Biochemist: The target is a cyclic nucleotide-binding domain-containing protein from Planctomycetota, possibly just one domain of it, and the binder is a 94-residue minibinder.

Target sequence: MKVELVRAELQRLLRQSPFRTFIITLKGGERAIIEHPENVAWDPRPGSSSDFYVLTGSLRLFSTFADVSSVAILSGGGDVPGEAIAE

Starting design: MEEELERLLEMLKDQELSREERERIIDRAEELAGRLVDEKLAGYSKKVREKAKRMFRGMFILLRRITRKPLPRIPTVDELIDDMEEMAEEADAQ

Co-folded model of the target and the binder:
């Protein structure tokens, strides 16, 4: 999956209103549950924007957008099914 | 230097900091973390050290933005060292 597509989708999900919890799944199977826009960031400078950092109460994760296998909204019933990036 | 960085990280747990105070503490902490990378990862290439600094850059961006409760747990210096050494070992193997 292209880095730019993953970054754009994460950016869209981080900006959503109301915020819906979503899950980042990495190719190795690791999962990060994102409950708030403040849980994820990356350096916005050009050339530095291929990596991202996740910080929650239980997780410190540094990864690359290229390792993301899917991003899915956690089920809550009101959204369109299948909004995962890997679609 | 590690003792100063640890104090700064502990100060960030304080919910009473003004936005300006928090930003000043984070700026200093990020500077010290960069120096810690250079010290602890001196045996690695510049590319590896710069990747560790990008990791901490992302972390400090999050710490600047966090305004909600419950706050994420602020890492200790030992955890930062563990994280950078783990990242460096993986990056160097490539």
């Amino acid at each position: 999956m292209k880095v730019e597509l993953v970054r754009a989708e994460l950016q869209r999900l981080l900006r959503q209103s109301p915020f819906r919890t979503f899950i980042i799944t990495l190719k190795g199977g690791e999962r990060a549950i994102i409950e708030h826009p403040e849980n994820v960031a990356w350096d916005p400078r050009p050339g530095s924007s291929s990596d991202f950092y996740v910080l929650t109460g239980s997780l410190r994760l540094f990864s690359t957008f290229a390792d993301v296998s899917s991003v899915a909204i956690l089920s809550g019933g009101g959204d369109v099914p299948g909004e995962a990036i890997a679609e | 230097m590690e003792e100063e960085l640890e104090r700064l990280l502990e100060m960030l747990k304080d919910q009473e900091l003004s936005r300006e105070e928090r930003e000043r503490i984070i700026d200093r902490a990020e500077e010290l973390a960069g120096r810690l990378v250079d010290e602890k990862l001196a045996g690695y290439s510049k590319k590896v050290r710069e990747k560790a600094k990008r990791m901490f850059r992302g972390m400090f961006i999050l710490l600047r933005r966090i305004t909600r409760k419950p706050l994420p747990r602020i890492p200790t210096v030992d955890e930062l060292i563990d994280d950078m050494e783990e990242m460096a070992e993986e990056a160097d193997a490539q």

How does it sit?

Structural biologist: The binder's helix 3 lies across the target's A41, Y53, L55 and F62. The following loop reaches target H36 and E38, while E79 and D83 on binder helix 4 form salt bridges with target R60. All the structures and binding changes here are computed, and none has been confirmed by measurement.

Biochemist: Each trial modifies the reference, the best design so far. What happens with R57L in helix 3 and D83M in helix 4?

Structural biologist: They are predicted to be highly damaging. In the reference, R57 rests against target D43 and D83 pairs with target R60. Methionine cannot form that salt bridge, which may matter, but the variant has no reliable pose to inspect.

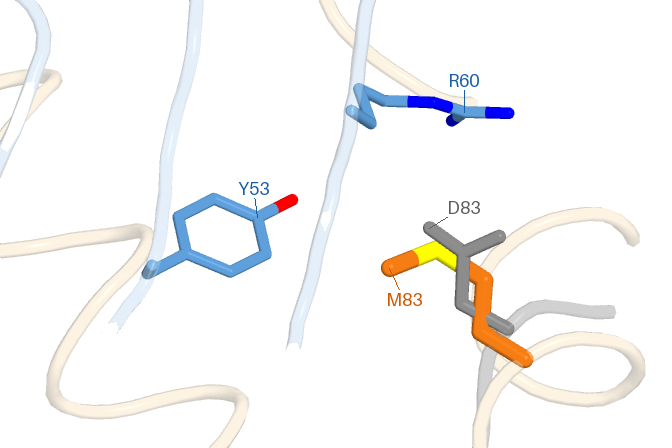
D83M beside target Y53 and R60, with the old side chain gray, the new one orange and target residues blue. Only one of the repeated predictions is pictured each time, with dashes for its possible hydrogen bonds; only those that persist from model to model count as bonds in the text.

Biochemist: And R54E with M59W, both in helix 3?

Structural biologist: The prediction is damaging, with the binder's placement uncertain. R54 pairs with target D51, which glutamate would probably repel. Tryptophan might also crowd target Y53, where M59 sits.

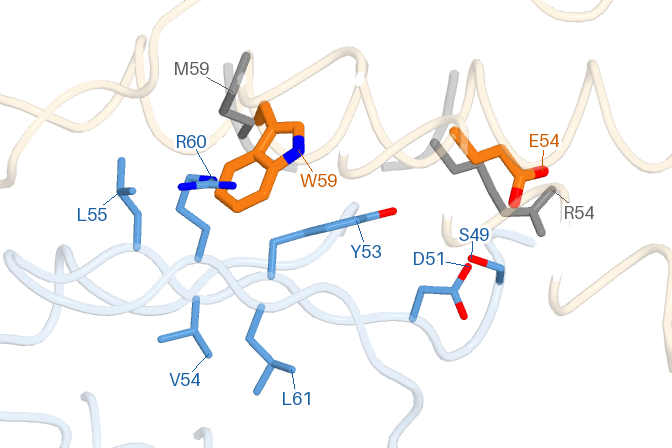
R54E and M59W near target D51, Y53 and L55.

Biochemist: What about Y44K, in a loop, with L62P in helix 3?

Structural biologist: That is predicted to be severely damaging. Y44 has no lasting contact with the target, whereas L62 nestles among target N39 to A41 and Y53 to L55. No dependable pose emerges, but proline lacks the backbone NH a helix needs and could distort this central stretch.

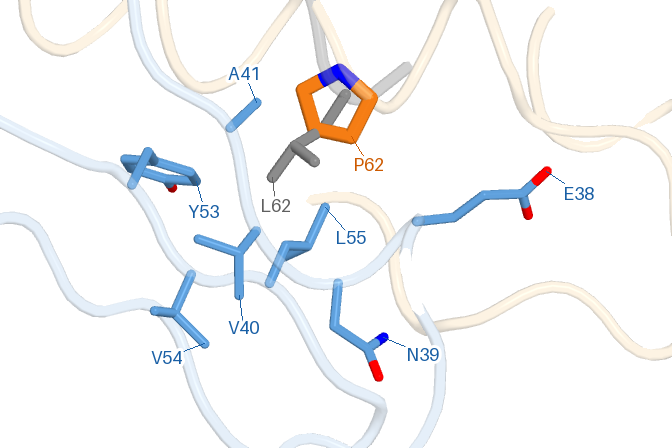
L62P, laid onto the earlier design's pose, among target V40, A41, Y53 and L55.

Biochemist: How do M55V and G58W fare in helix 3?

Structural biologist: They are predicted to be tolerated, with no clear gain. Glycine hardly reaches the target, while tryptophan covers its A41 to P44. However, V55 keeps only target Y53, giving up F62, and binder R54 switches its salt bridge from target D51 to D43. Gains and losses may cancel.

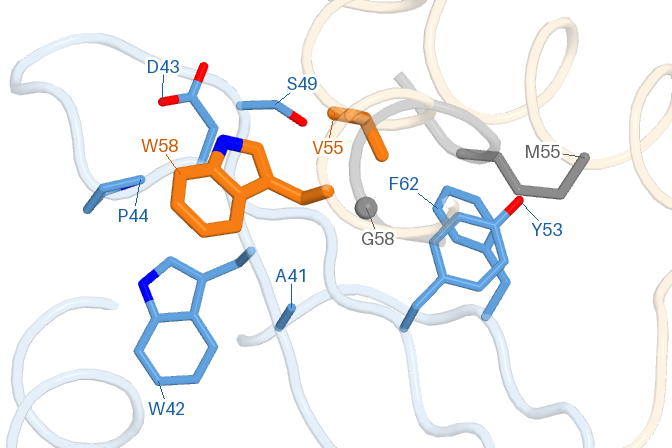
G58W and M55V with target A41 to P44, Y53 and F62.

Biochemist: Suppose L62D comes with R68W in the following loop?

Structural biologist: Expect that to be very damaging. Aspartate puts a charge where leucine meets a largely nonpolar patch, and the arginine that hydrogen-bonds to target H36 is gone. Either could be costly, though the modelled complex is too uncertain to say.

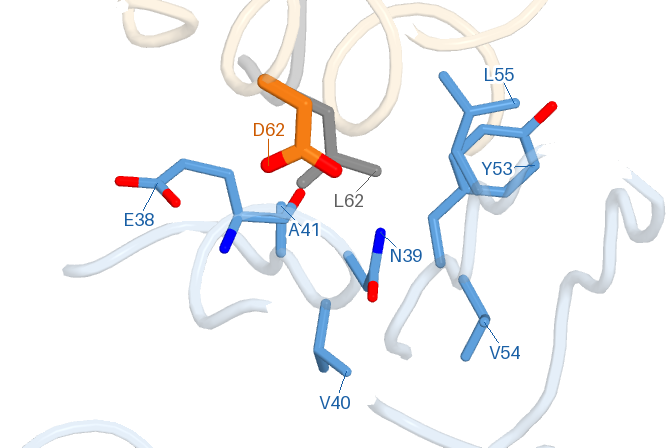
L62D among target V40, A41, Y53 and L55.

Biochemist: What of the loop replacements I66Q and P72K?

Structural biologist: Both together are predicted to be tolerated, leaving the design about level. I66 leans on target E38 and P72 on target L55, while their successors only graze the surface. Those two contacts seem dispensable, and the reference stays.

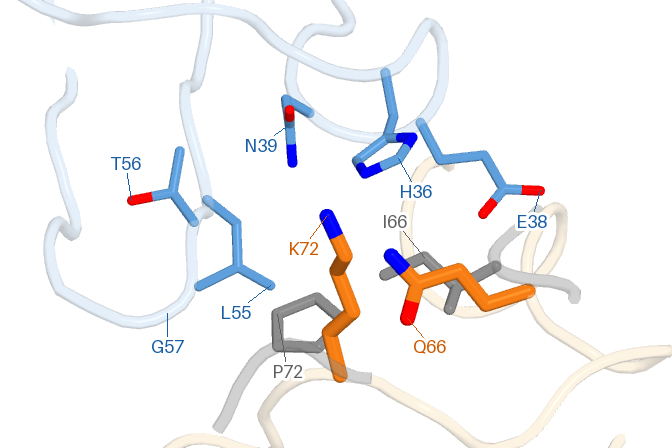
P72K and I66Q near target H36, E38, N39 and L55.

Biochemist: And L62V with V77A in helix 4?

Structural biologist: This pair is predicted to be advantageous and becomes the reference. Valine keeps target N39, V40, A41 and L55 but releases Y53 and V54, while binder L63 and P75 now reach target L55. A smaller nonpolar side chain may let its neighbors settle closer. Position 77 makes no steady contact, though its contribution cannot be separated.

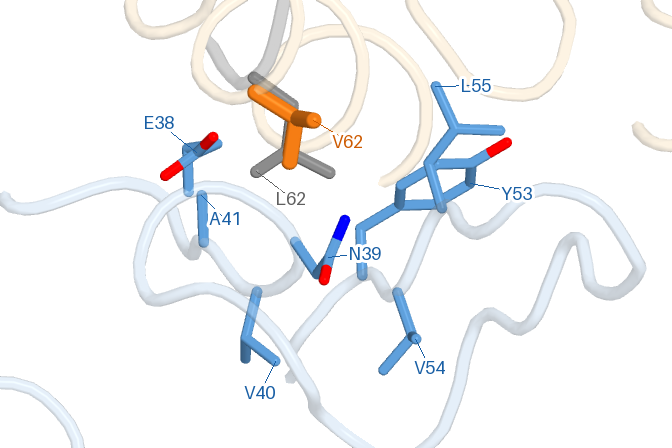
L62V among target N39 to A41 and Y53 to L55.

Biochemist: How about M55Q and R57F in helix 3?

Structural biologist: Strongly damaging, the prediction says. M55 lies against the target's Y53 and F62 rings, which probably suit polar glutamine less well. Phenylalanine also removes a positive charge beside target D43. Without a trustworthy pose, both explanations are tentative.

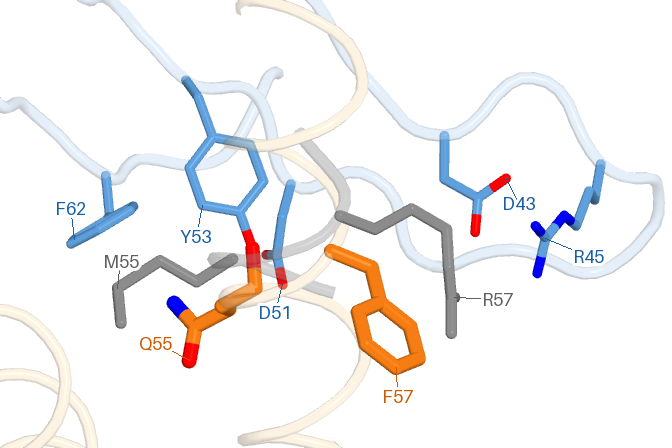
M55Q and R57F near target D43, R45, Y53 and F62.

Biochemist: What comes of M11R in helix 1 with G58Y?

Structural biologist: They are predicted to be advantageous, and both are carried forward. Tyrosine fills the space over glycine, touching target W42, D43, D51, F52, Y53 and F62. Both it and binder R54 hydrogen-bond to target S49. Filling this aromatic-lined hollow is the likelier cause, since position 11 lacks any steady target contact.

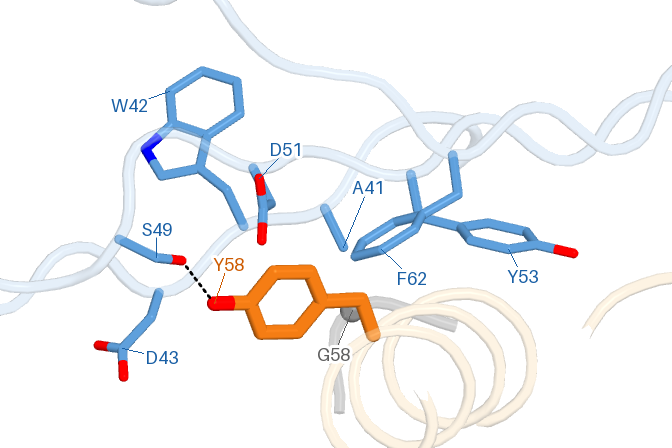
G58Y with target W42, D43, S49, D51, Y53 and F62.

Biochemist: And M59L with D83P?

Structural biologist: Here the predicted effect is highly damaging. Leucine still meets target Y53, as methionine does. Proline, though, loses the salt bridge to target R60 and may bend helix 4, making it the stronger suspect.

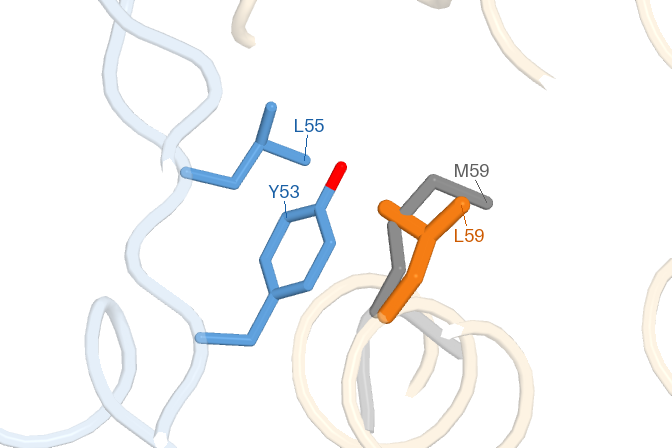
M59L beside target Y53 and L55.

Biochemist: What do R73D and P75N do in the loop before helix 4?

Structural biologist: They are predicted to be damaging. D73 removes a positive charge near target R60 and forms a backbone hydrogen bond with target G57, while N75 adds a hydrogen bond to R60. Yet binder E79 loses its salt bridge to that arginine, perhaps outweighing the gains.

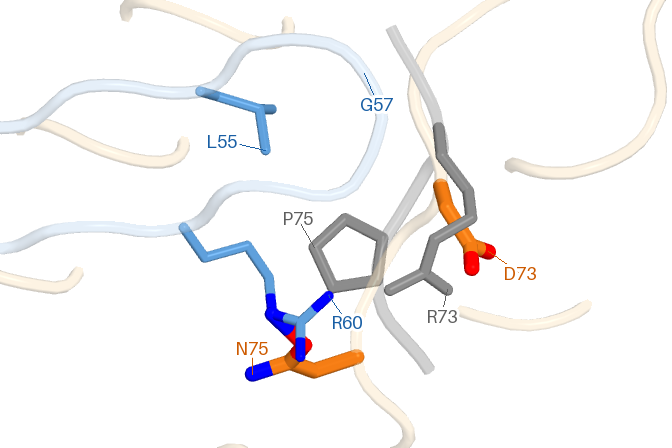
R73D and P75N near target L55, G57 and R60.

Biochemist: And R73V with A91V in helix 4?

Structural biologist: This combination is predicted to be advantageous, giving a new reference. Valine likewise removes the like charge and bonds to target G57 through its backbone, but it also rests on target S58, and binder E79 keeps its salt bridge. Binder R68 gains one with target E38, although Y58 loses its bond to target S49. V91 has no steady contact, so the loop probably explains more.

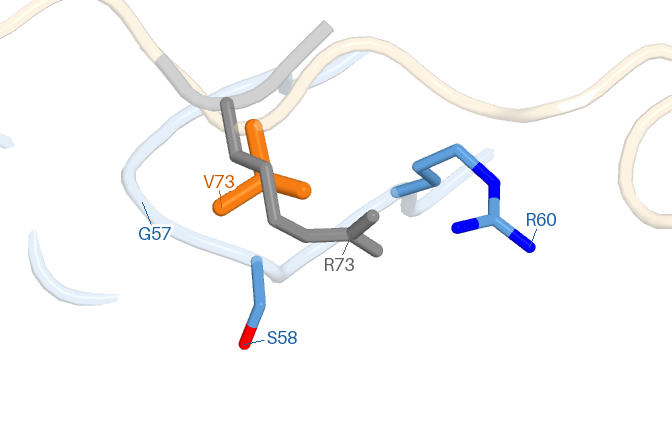
R73V beside target G57, S58 and R60.

Biochemist: What about R65H, in helix 3, with D83E?

Structural biologist: That trial is predicted to be severely damaging. R65 lies along target E38 and hydrogen-bonds to the backbone of target V40, whereas the shorter histidine only brushes E38. E83 preserves the salt bridge to target R60, so suspicion falls mainly on histidine.

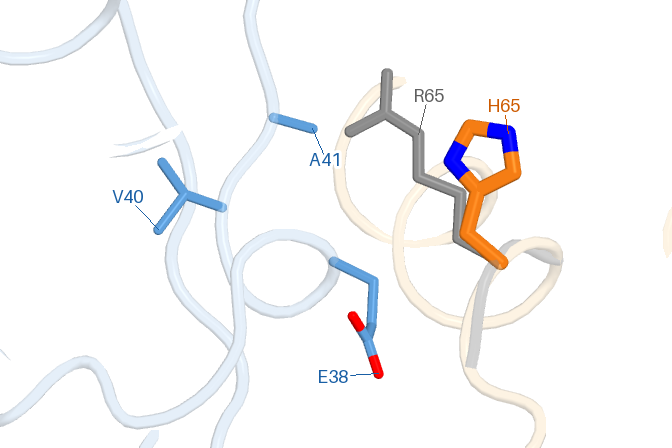
R65H near target E38, V40 and A41.

Biochemist: How do V62M and E79D compare?

Structural biologist: They come out as highly damaging in the prediction. Methionine regains target Y53 and V54, and D79 still pairs with target R60. But binder I61 leaves target A41, and V73 loses its backbone bond to target G57. The longer side chain at 62 may push its neighbors away.

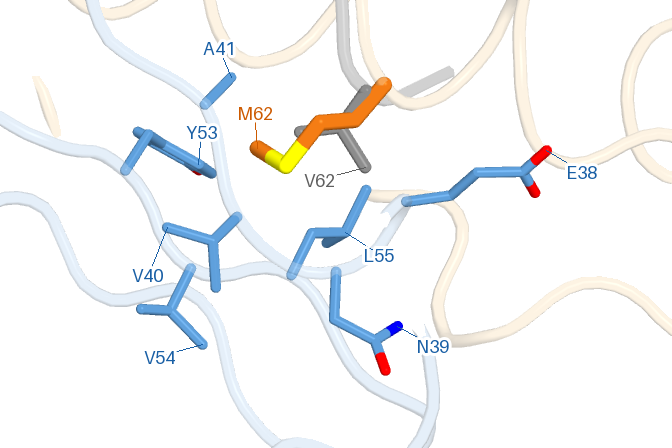
V62M among target N39 to A41 and Y53 to L55.

Biochemist: And R54K with I66Y?

Structural biologist: Damaging is the predicted verdict. Lysine retains the salt bridge to target D51 but loses arginine's hydrogen bond to target S49. Y66 settles on target E38, which I66 scarcely reaches, while binder R65 slips off it. That rearrangement could also contribute.

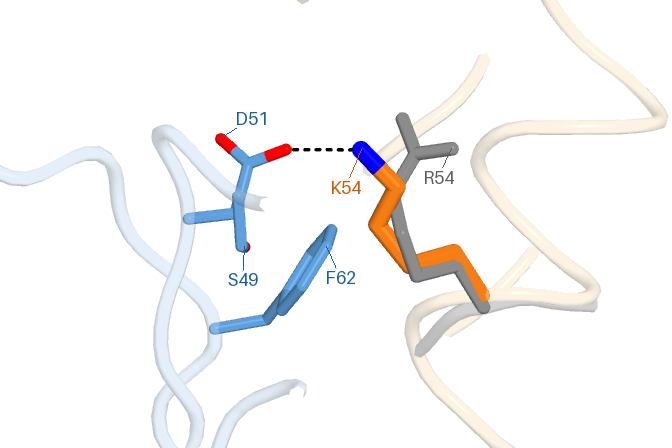
R54K with target S49, D51 and F62.

Biochemist: What happens with Y58L and D83Q?

Structural biologist: They are predicted to be tolerated, but bring no clear benefit and are not kept. Leucine covers less than tyrosine, yet retains target W42, D51, F52 and Y53. Glutamine trades the salt bridge for hydrogen bonds to target Y53 and the R60 backbone, and binder K51 pairs with target D51. These additions may compensate, so the charge at 83 appears replaceable.

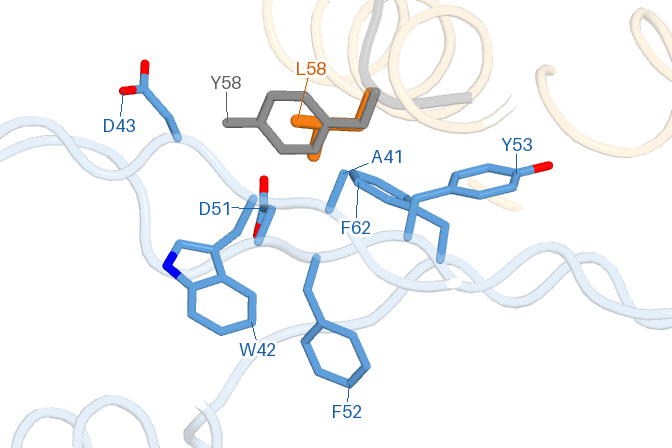
Y58L with target W42, D51, F52 and Y53.

Biochemist: And I66H with D83Y?

Structural biologist: That pairing is predicted to be very damaging, and no credible pose results. I66 is peripheral, so the more plausible trouble is a bulky ring replacing the aspartate paired with target R60.

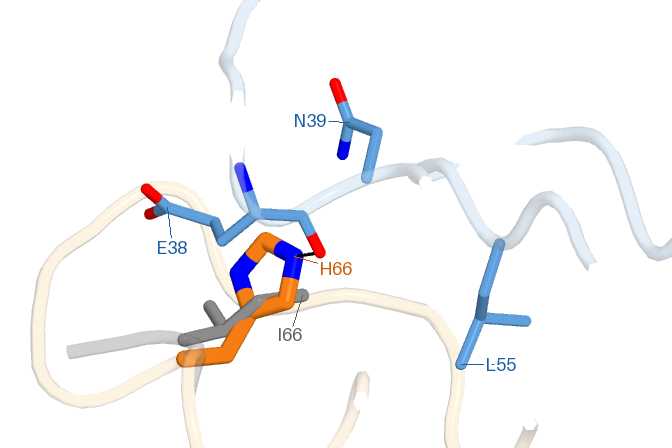
I66H near target E38, N39 and L55.

Biochemist: What about R54K with L63F in helix 3?

Structural biologist: The predicted outcome is strongly damaging. Lysine again loses target S49. Phenylalanine touches target L55, as leucine does, but binder V62 loses target V40, and Y58 loses target A41 and its bond to the D43 backbone. The larger ring may unseat the helix, although lysine could share the blame.

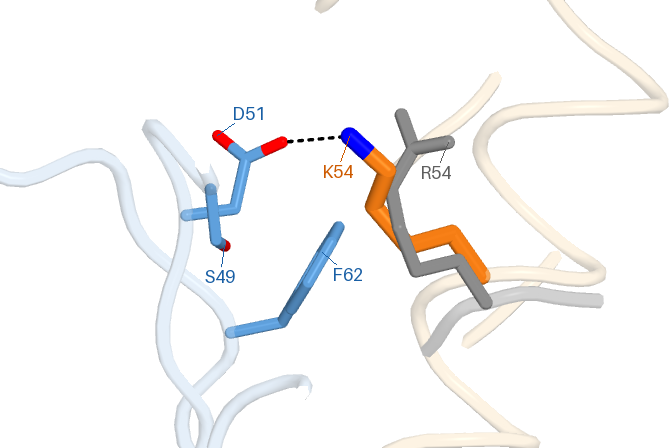
R54K beside target S49, D51 and F62.

Biochemist: And V73A with D83Y?

Structural biologist: Together they are predicted to be highly damaging. Alanine keeps the backbone bond to target G57 but loses valine's packing there and on S58. Tyrosine abandons target R60 for F62, and binder M87 loses its contact with that ring, suggesting crowding.

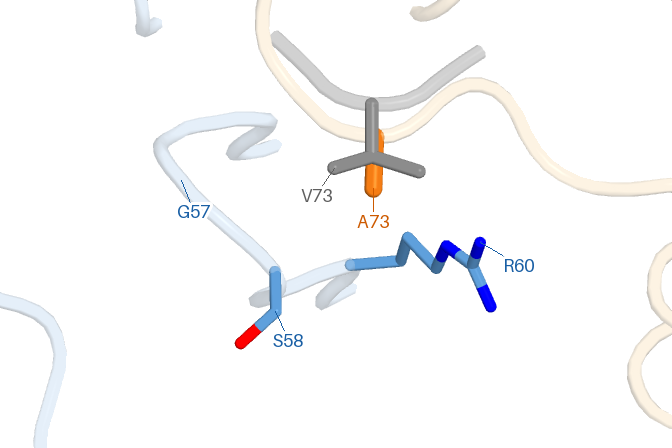
V73A beside target G57, S58 and R60.

Biochemist: Which design is best overall?

Structural biologist: The one carrying M11R, G58Y, L62V, R73V, V77A and A91V. It is predicted to bind far better than the start, with a confidently modelled interface.

Final design: MEEELERLLERLKDQELSREERERIIDRAEELAGRLVDEKLAGYSKKVREKAKRMFRYMFIVLRRITRKPLPVIPTADELIDDMEEMAEEVDAQ

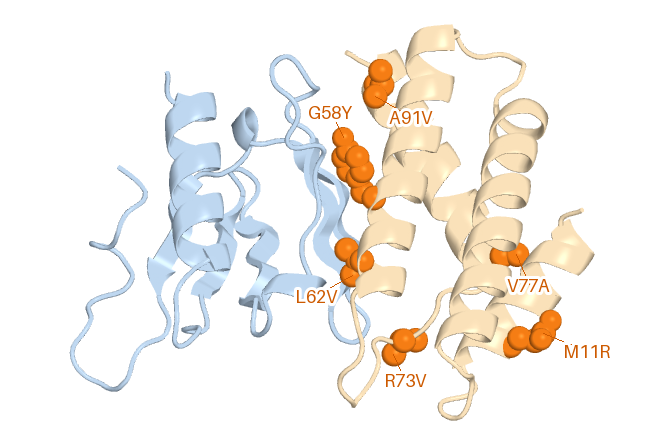
The final complex, with the target pale blue, the binder pale orange and side chains that differ from the start as orange spheres.

Biochemist: So what does this target want from a binder?

Structural biologist: With the caution that every replacement comes in a pair, the predictions favor a snug helix 3. That means tyrosine, or perhaps leucine, at 58 in the hollow by target W42 and Y53, compact valine at 62, and nonpolar residues at 55, 59 and 63. Arginine is preferred at 54, reaching target S49 and D51, and at 65, reaching the target V40 backbone. Valine suits 73 against target G57 and S58. Around target R60, the predictions favor glutamate at 79 and aspartate, or possibly glutamine, at 83. They argue against proline in the contacting helices, charge or extra length at 62, and large rings at 63 or 83.